The target is a bacterial MoaD/ThiS family protein: MPTVKFTYALKRHFPGIKDTPARGSTLADILREMDANYPGVKSYILDEQGNLRKHVNIFIDGTMINDRVRLSDPFSENSEIYIMQALSGG

The starting binder is a nanobody (VHH): EVQLVESGGGLVQPGGSLTLSCAASGFISSDDHLAWYRQAPGKKRELVAGILEGGFRVYMDSVKGRFTISRDNAKNSVYLQMNSLRAEDTAVYYCARNEYGESDFGEDMESWGQGTLVTVSS

The predicted pose of the binder on its target:
Amino acid sequence: MPTVKFTYALKRHFPGIKDTPARGSTLADILREMDANYPGVKSYILDEQGNLRKHVNIFIDGTMINDRVRLSDPFSENSEIYIMQALSGG
Amino acid sequence: EVQLVESGGGLVQPGGSLTLSCAASGFISSDDHLAWYRQAPGKKRELVAGILEGGFRVYMDSVKGRFTISRDNAKNSVYLQMNSLRAEDTAVYYCARNEYGESDFGEDMESWGQGTLVTVSS
């Protein structure tokens, strides 16, 4: 299972959240499993349309994802998925 | 206040390499966020590479595999190793830092260096 990691800013919103393995073949599946364990985390990361919120970035194995709408970027069972808060659209 | 000073910029041929250095005047915690940004003429400043808390390194897609960010906490220094340079890498490169507790790599980083020019040209 890939490992999901969070920046300190995200951990402030979800006290007790830890770097954790998560099941899923897509980022959307990963986020659904995480929301089951940490209610509200999905709505913090995704907007009502399921798009990645502009203040959130996701990195897979250190590379920023390309598809903020469908979250279709591939990963492997050994991947590190890092979710962080970002303030700029740059 | 932490002051950041970049060095190592210069003129290099396509395919060449450079190492940028950034020296800090004050203490940098091992959990501080450190980054290199770049700005080409007429373009917005963009994140190139960063080090997050815990030492996790991130890169923009176009430099992944060519650039490596690192830090030396004993020397209060941040480095950017740039290999396989291309003309589109020509820019002023800036070192930036946020104190621990801030997770953002944005246009309002707490500290910025003055910049060092990298020109990739035949």

The site combines target strands carrying Phe59, Glu80, Tyr82 and Met84, a helical stretch with Tyr8, Ala9 and Arg12, and nearby loops. Initially, the binder's CDR2 loop lies against the strands and target Gly62, while CDR3 reaches target Tyr8, Met84 and Gln85. Numbering runs sequentially along each chain, without an antibody scheme.

Every structure here, like every gain, loss or unchanged outcome, is a computational estimate rather than a measurement. Each mutant makes one or two swaps in the baseline, the best binder so far, and is compared with it.

## Mutant 1: position 101

Is complex formation favored or disfavored by swapping Gly101 to Pro?

Result: Neither; predicted binding is about the same, so the baseline stays. In CDR3, glycine only grazes target Tyr8 and Arg12. Proline rests against Tyr8 and forms a backbone hydrogen bond to Arg12, but these added contacts bring no clear benefit.

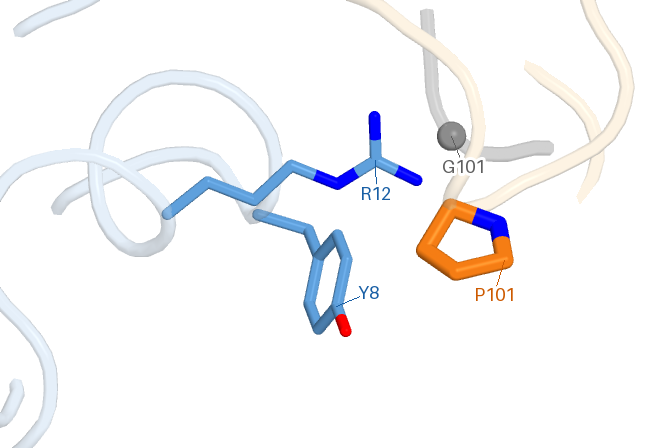
Gly101 to Pro, with the old residue in gray, the new in orange, and target Tyr8 and Arg12 in blue. The close-ups each come from a single predicted structure, whose polar contacts are dashed; only those that persist from model to model count as bonds in the text.

## Mutant 2: position 59

True or false: Tyr59 to Phe would favor binding.

Result: False; binding is predicted to be unaffected, and tyrosine stays. This CDR2 residue hydrogen bonds backbone to backbone with target Gly62. Phenylalanine does likewise, also pairing with target Met64. Such bonds need no side-chain hydroxyl, which may explain the tolerance.

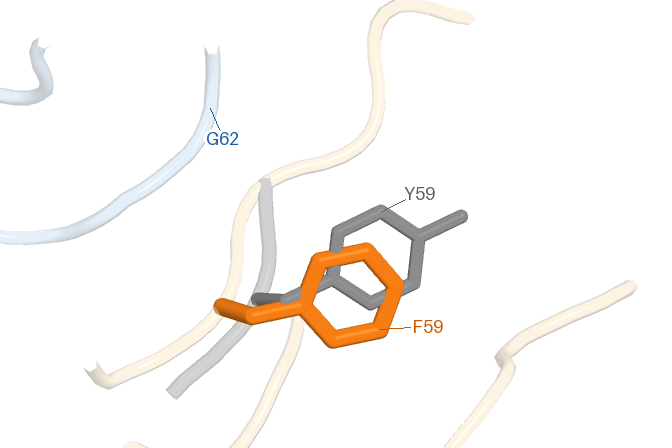
Tyr59 to Phe, beside target Gly62.

## Mutant 3: position 56

Could Phe56 to Tyr weaken the interaction?

Result: Unlikely; it is predicted to strengthen it, and Tyr56 enters the baseline. In CDR2, phenylalanine lies against target Glu80 and Tyr82. Tyrosine keeps the Tyr82 contact and hydrogen bonds to the backbone of target Gly62. An aromatic ring with a polar tip seems to suit this partly polar surface.

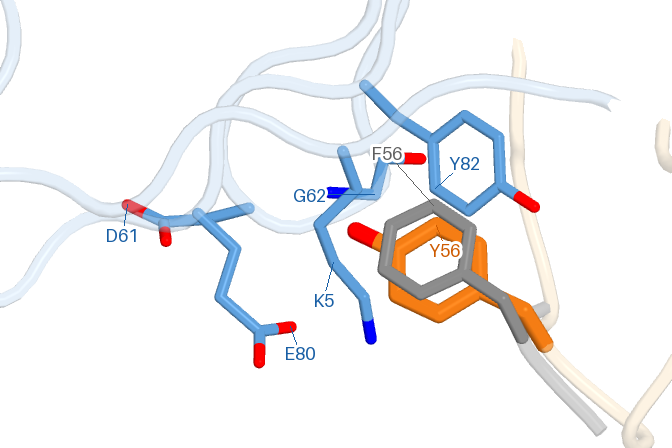
Phe56 to Tyr, among target Lys5, Asp61, Gly62, Glu80 and Tyr82.

## Mutant 4: positions 103 and 104

Do Ser103 to Tyr and Asp104 to Phe together favor or disfavor complex formation?

Result: They are predicted to disfavor it, and neither is kept. In CDR3, Ser103 skims target Leu87 and Gly89, while Asp104 touches target Met84 and hydrogen bonds to target Thr7 and the Gln85 backbone. The mutant cannot be placed reliably. Lost hydrogen bonds or added bulk could be responsible.

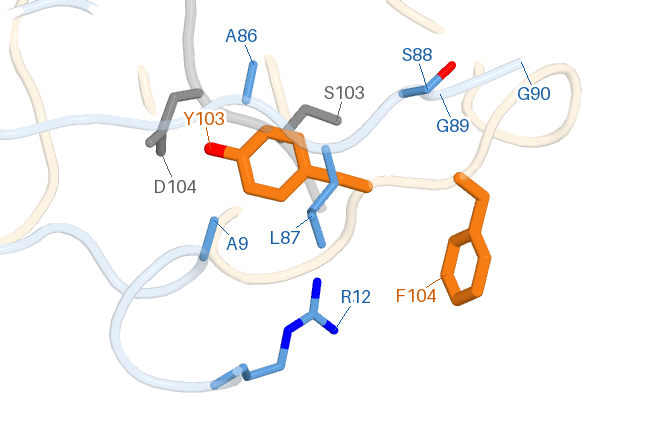
Ser103 to Tyr and Asp104 to Phe, overlaid on the earlier pose near target Ala9, Arg12 and Ala86 through Gly90.

## Mutant 5: position 53

True or false: Glu53 to Leu would favor binding.

Result: False; predicted binding is far worse, so glutamate stays. Glu53, in CDR2, hydrogen bonds to the backbone of target Tyr8. Leucine's side chain cannot do that, which may be why no convincing binding arrangement emerges.

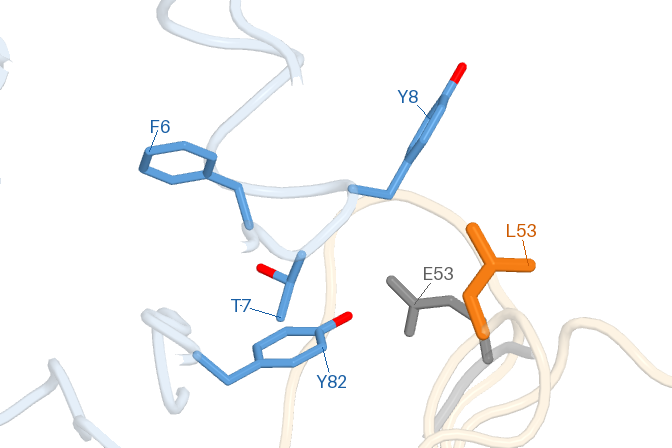
Glu53 to Leu, near target Phe6, Thr7, Tyr8 and Tyr82.

## Mutant 6: positions 57 and 101

Could Arg57 to Pro with Gly101 to Asp weaken the interaction?

Result: Unlikely; the pair is expected to strengthen it, and both carry forward. Position 57, in CDR2, only brushes target Gly62 before and after. Asp101 turns glycine's faint contacts into packing against target Tyr8 and a backbone hydrogen bond to target Arg12. Elsewhere, binder Glu53 now meets target Thr7, and binder Tyr56 hydrogen bonds to target Glu80. Pro101 made the same local contacts without benefit, so those alone may not explain the gain.

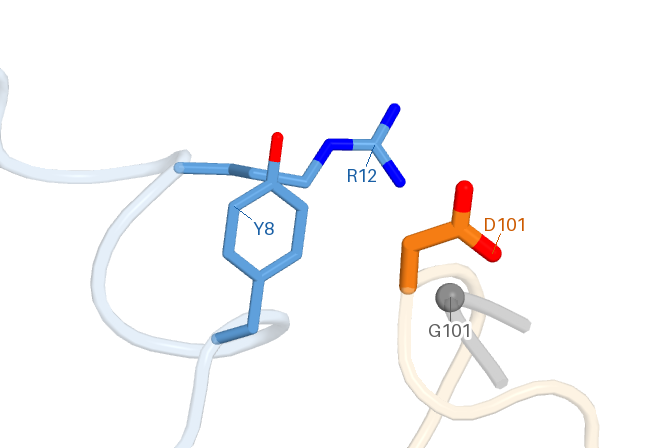
Gly101 to Asp, beside target Tyr8 and Arg12.

## Mutant 7: positions 53 and 108

Is complex formation favored or disfavored by Glu53 to Met with Asp108 to Glu?

Result: Strongly disfavored in the prediction, and both are dropped. No dependable pose is found. Glu53 had engaged target Thr7 and the Tyr8 backbone, whereas Asp108, in CDR3, hardly reached target Ser88. Given the leucine result, losing Glu53 is the likelier cause.

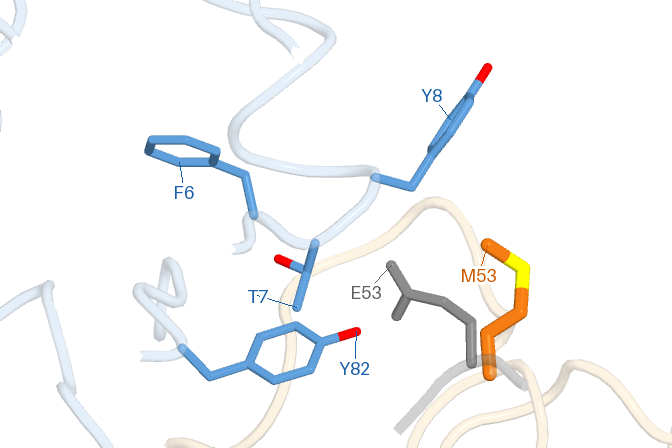
Glu53 to Met, near target Phe6, Thr7, Tyr8 and Tyr82.

## Mutant 8: position 108

True or false: Asp108 to His would favor binding.

Result: False; computed binding is about the same, and the baseline holds. Aspartate's marginal contact with target Ser88 gives way to no lasting contact, so there is apparently little to lose in this pose.

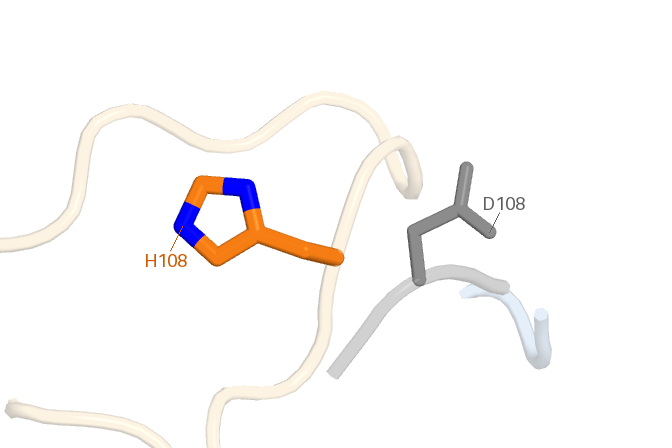
Asp108 to His, with the old binder overlaid on the new pose and no target residue close enough to draw.

## Mutant 9: position 58

Could Val58 to Leu weaken the interaction?

Result: Yes, it is predicted to, so valine stays. Val58, in CDR2, sits against target Phe59. Leucine also reaches target Gly62 and Met84, yet fares worse. The contacts do not explain this, though the longer side chain may fit less comfortably.

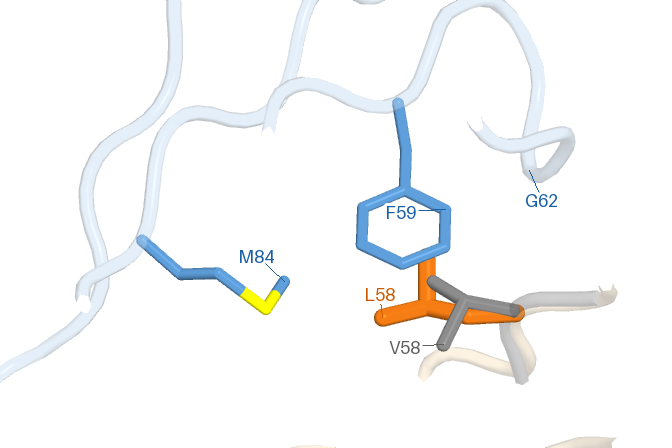
Val58 to Leu, with target Phe59, Gly62 and Met84.

## Mutant 10: position 102

Does Glu102 to Arg favor or disfavor complex formation?

Result: Neither, by prediction, and the swap is not kept. In CDR3, glutamate lightly touches target Ala9, Arg12 and Leu87, while arginine finds no consistent partner. Charge here seems to matter little in this baseline.

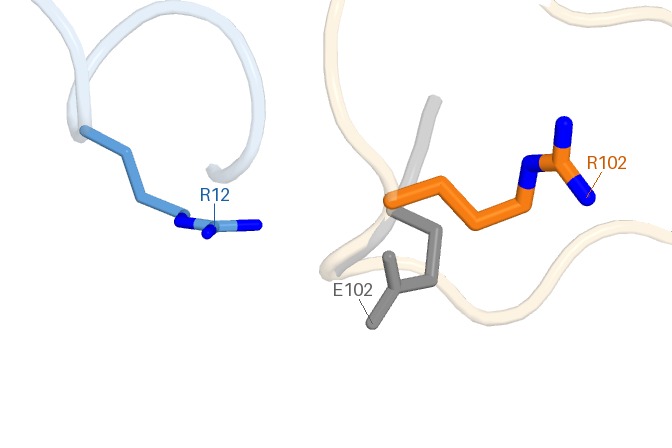
Glu102 to Arg, near target Arg12.

## Mutant 11: position 99

True or false: Glu99 to Ser would favor binding.

Result: False; modelled binding is essentially unchanged, and glutamate remains. Neither residue at this CDR3 position keeps contact with the target, which fits the neutral outcome.

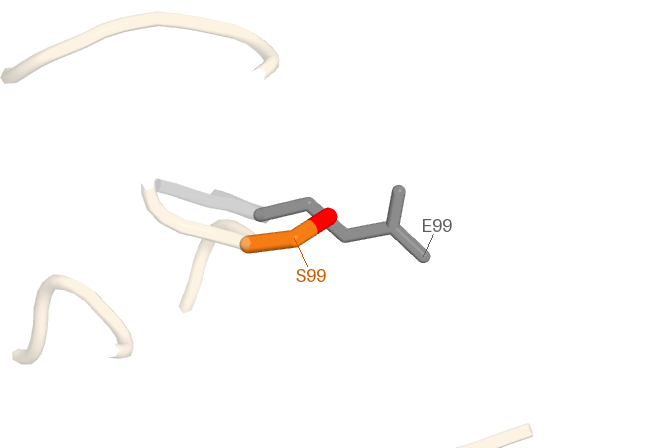
Glu99 to Ser, with no target residue near enough to show.

## Mutant 12: positions 102 and 105

Could Glu102 to Arg with Phe105 to His weaken the interaction?

Result: Unlikely; predicted binding improves, and this becomes the baseline. The pose shifts. Arg102 settles against target Tyr8, while position 105, also in CDR3, gives up its contact with target Met84. Binder Asn98 gains target Leu87, binder Tyr100 gains target Ala9, and binder Asp108 forms a salt bridge with target Arg12. In exchange, binder Asp101 and Asp104 release target Tyr8 and Thr7, respectively.

Arg102 alone was neutral, so the gain appears to need His105, by itself or in combination. Perhaps giving up one hydrophobic contact lets the whole loop settle better.

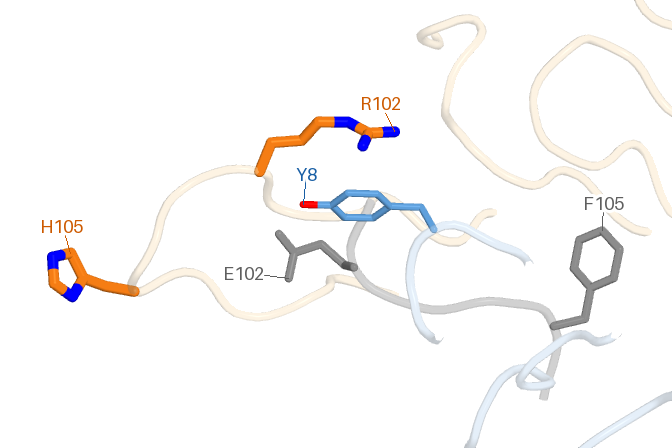
Glu102 to Arg and Phe105 to His, with target Tyr8 and the old binder overlaid on the new pose.

## Mutant 13: positions 56 and 58

Is complex formation favored or disfavored by Tyr56 to Leu with Val58 to Leu?

Result: Heavily disfavored, by computation, and neither is kept. The binder's placement becomes uncertain. Leu56 lacks the ring that met target Tyr82 and the hydroxyl suited to target Glu80. That probably compounds the cost already seen for Leu58 beside target Phe59.

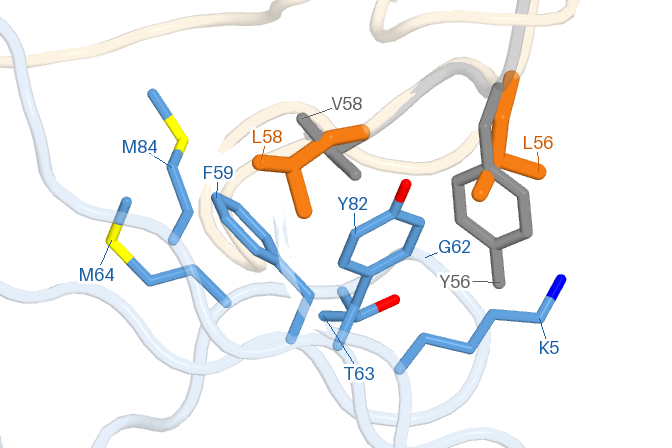
Tyr56 to Leu and Val58 to Leu, overlaid on the earlier pose near target Lys5, Phe59, Gly62, Tyr82 and Met84.

## Mutant 14: positions 58 and 102

True or false: Val58 to Ile with Arg102 to Glu would favor binding.

Result: False; predicted binding falls sharply, and the baseline stands. Isoleucine still meets target Phe59, but Glu102 loses arginine's contact with target Tyr8. Binder Asn98 and Tyr100 release target Leu87 and Ala9, and the binder's framework Leu47 trades target Met64 for Leu87. Reverting position 102 may unsettle CDR3, but neither swap is tested alone here.

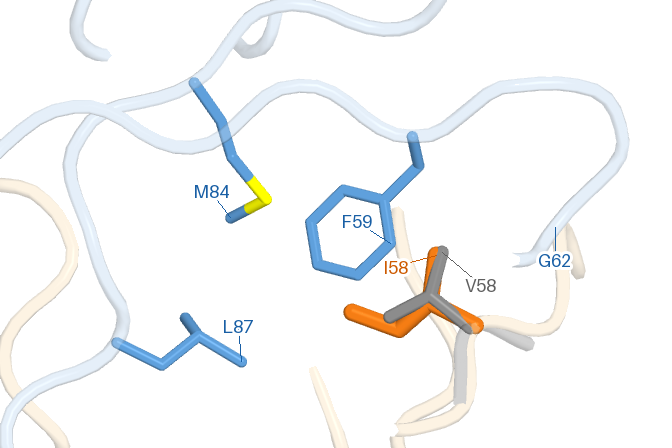
Val58 to Ile, among target Phe59, Gly62, Met84 and Leu87.

## Mutant 15: positions 53 and 56

Could Glu53 to Ile with Tyr56 to Arg weaken the interaction?

Result: Yes, a large loss is predicted, and both are discarded. No trustworthy pose emerges. The swaps replace side chains that held target Thr7 and Tyr8, and target Glu80 and Tyr82, respectively. Either loss could contribute.

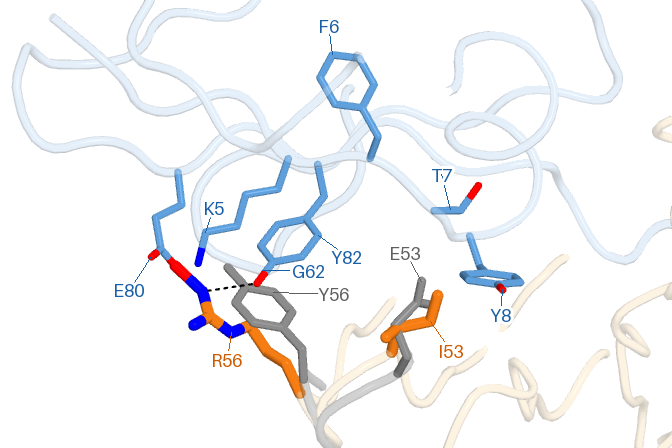
Glu53 to Ile and Tyr56 to Arg, near target Lys5, Thr7, Tyr8, Glu80 and Tyr82.

## Mutant 16: positions 33 and 59

Do His33 to Gln and Tyr59 to Arg together favor or disfavor complex formation?

Result: Neither; predicted binding is similar, so the baseline stays. In CDR1, glutamine loosens histidine's contact with target Thr7. Arg59 preserves the backbone pairing with target Gly62 and Met64 and adds contacts at Gly62 and Thr63. As the pose shifts, binder Glu107 reaches target His55, but binder Lys64 loses its hydrogen bonds to target Asp61 and Thr63. Gains and losses may cancel.

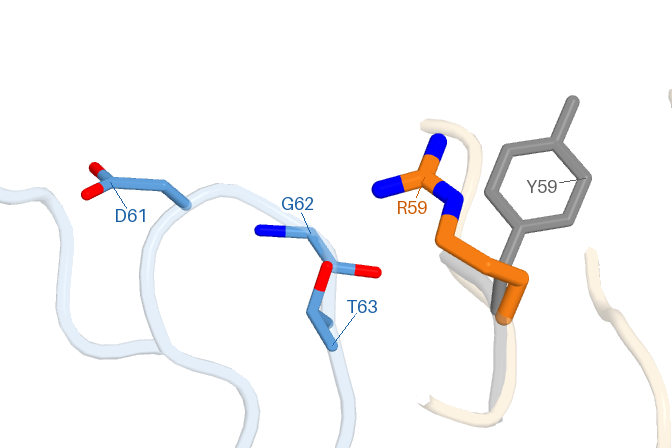
Tyr59 to Arg, beside target Asp61, Gly62 and Thr63.

## Mutant 17: positions 56 and 102

True or false: Tyr56 to Arg with Arg102 to Glu would favor binding.

Result: False; binding is expected to be much weaker, and neither is retained. Arg56 still touches target Tyr82 and forms a salt bridge with target Glu80, but brings its positive charge near target Lys5. Glu102 again loses target Tyr8, and binder Asp101 loses its bond to target Arg12. Repulsion, a loosened CDR3 or both may outweigh the salt bridge.

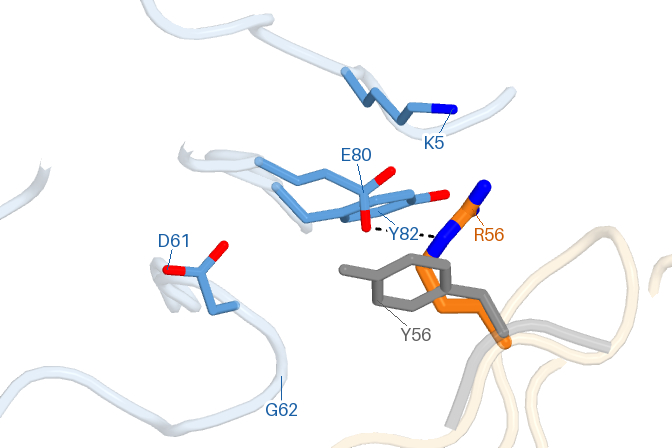
Tyr56 to Arg, among target Lys5, Asp61, Gly62, Glu80 and Tyr82.

## Mutant 18: position 58

Could Val58 to Asn weaken the interaction?

Result: Yes, severely in the prediction, so valine remains. The mutant has no well-defined placement. Asparagine is close to valine in size but polar, which suggests that target Phe59 needs a hydrophobic partner.

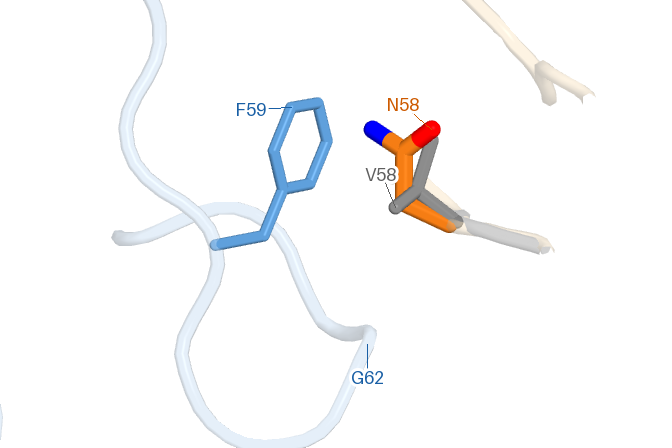
Val58 to Asn, overlaid on the earlier pose beside target Phe59 and Gly62.

## Mutant 19: positions 56 and 59

Is complex formation favored or disfavored by Tyr56 to Asn with Tyr59 to Asn?

Result: Strongly disfavored, as modelled, and both are rejected. The complex cannot be predicted with confidence. Asn56 is probably too short to replace tyrosine at target Glu80 and Tyr82. Position 59, paired through its backbone with target Gly62 and Met64, has tolerated other swaps, so position 56 is the likelier, though unproven, cause.

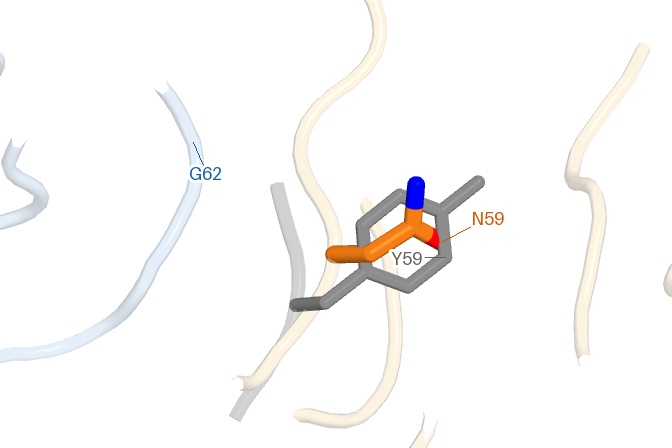
Tyr59 to Asn, beside target Gly62.

## What the target wants

The best design overall is mutant 12: EVQLVESGGGLVQPGGSLTLSCAASGFISSDDHLAWYRQAPGKKRELVAGILEGGYPVYMDSVKGRFTISRDNAKNSVYLQMNSLRAEDTAVYYCARNEYDRSDHGEDMESWGQGTLVTVSS

It carries Phe56 to Tyr, Arg57 to Pro, Gly101 to Asp, Glu102 to Arg and Phe105 to His. Its predicted binding is far better than the starting binder's, with moderate confidence in the modelled interface.

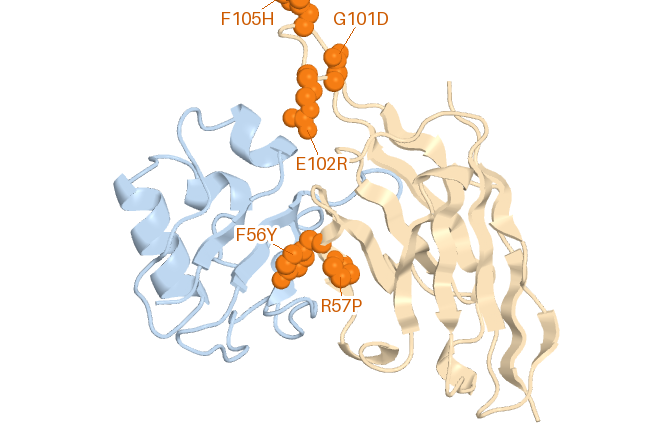
The final complex, with the target in pale blue, the binder in pale orange and the changed side chains as orange spheres.

The predictions favor a binder anchored by CDR2: glutamate at 53 for the target's Tyr8 backbone, tyrosine at 56 for target Glu80 and Tyr82, and a compact, hydrophobic valine at 58 for target Phe59. Binder position 59 works through its backbone and appears more permissive. Binder Leu47 and Leu52 add hydrophobic packing, and binder Asp61, Lys64 and Glu110 add hydrogen bonds, though none of these is varied.

In CDR3, the predictions favor Asp101, Arg102 and His105 in a loop that engages target Tyr8, Ala9, Arg12 and Leu87. These swaps arrive in pairs, Asp101 with Pro57 and Arg102 with His105, and are best kept that way.

The predictions argue against a hydrophobic residue at 53, a longer or polar one at 58 and, on evidence from paired swaps only, losing the ring at 56, restoring glutamate at 102 alongside His105, or placing aromatics at 103 and 104.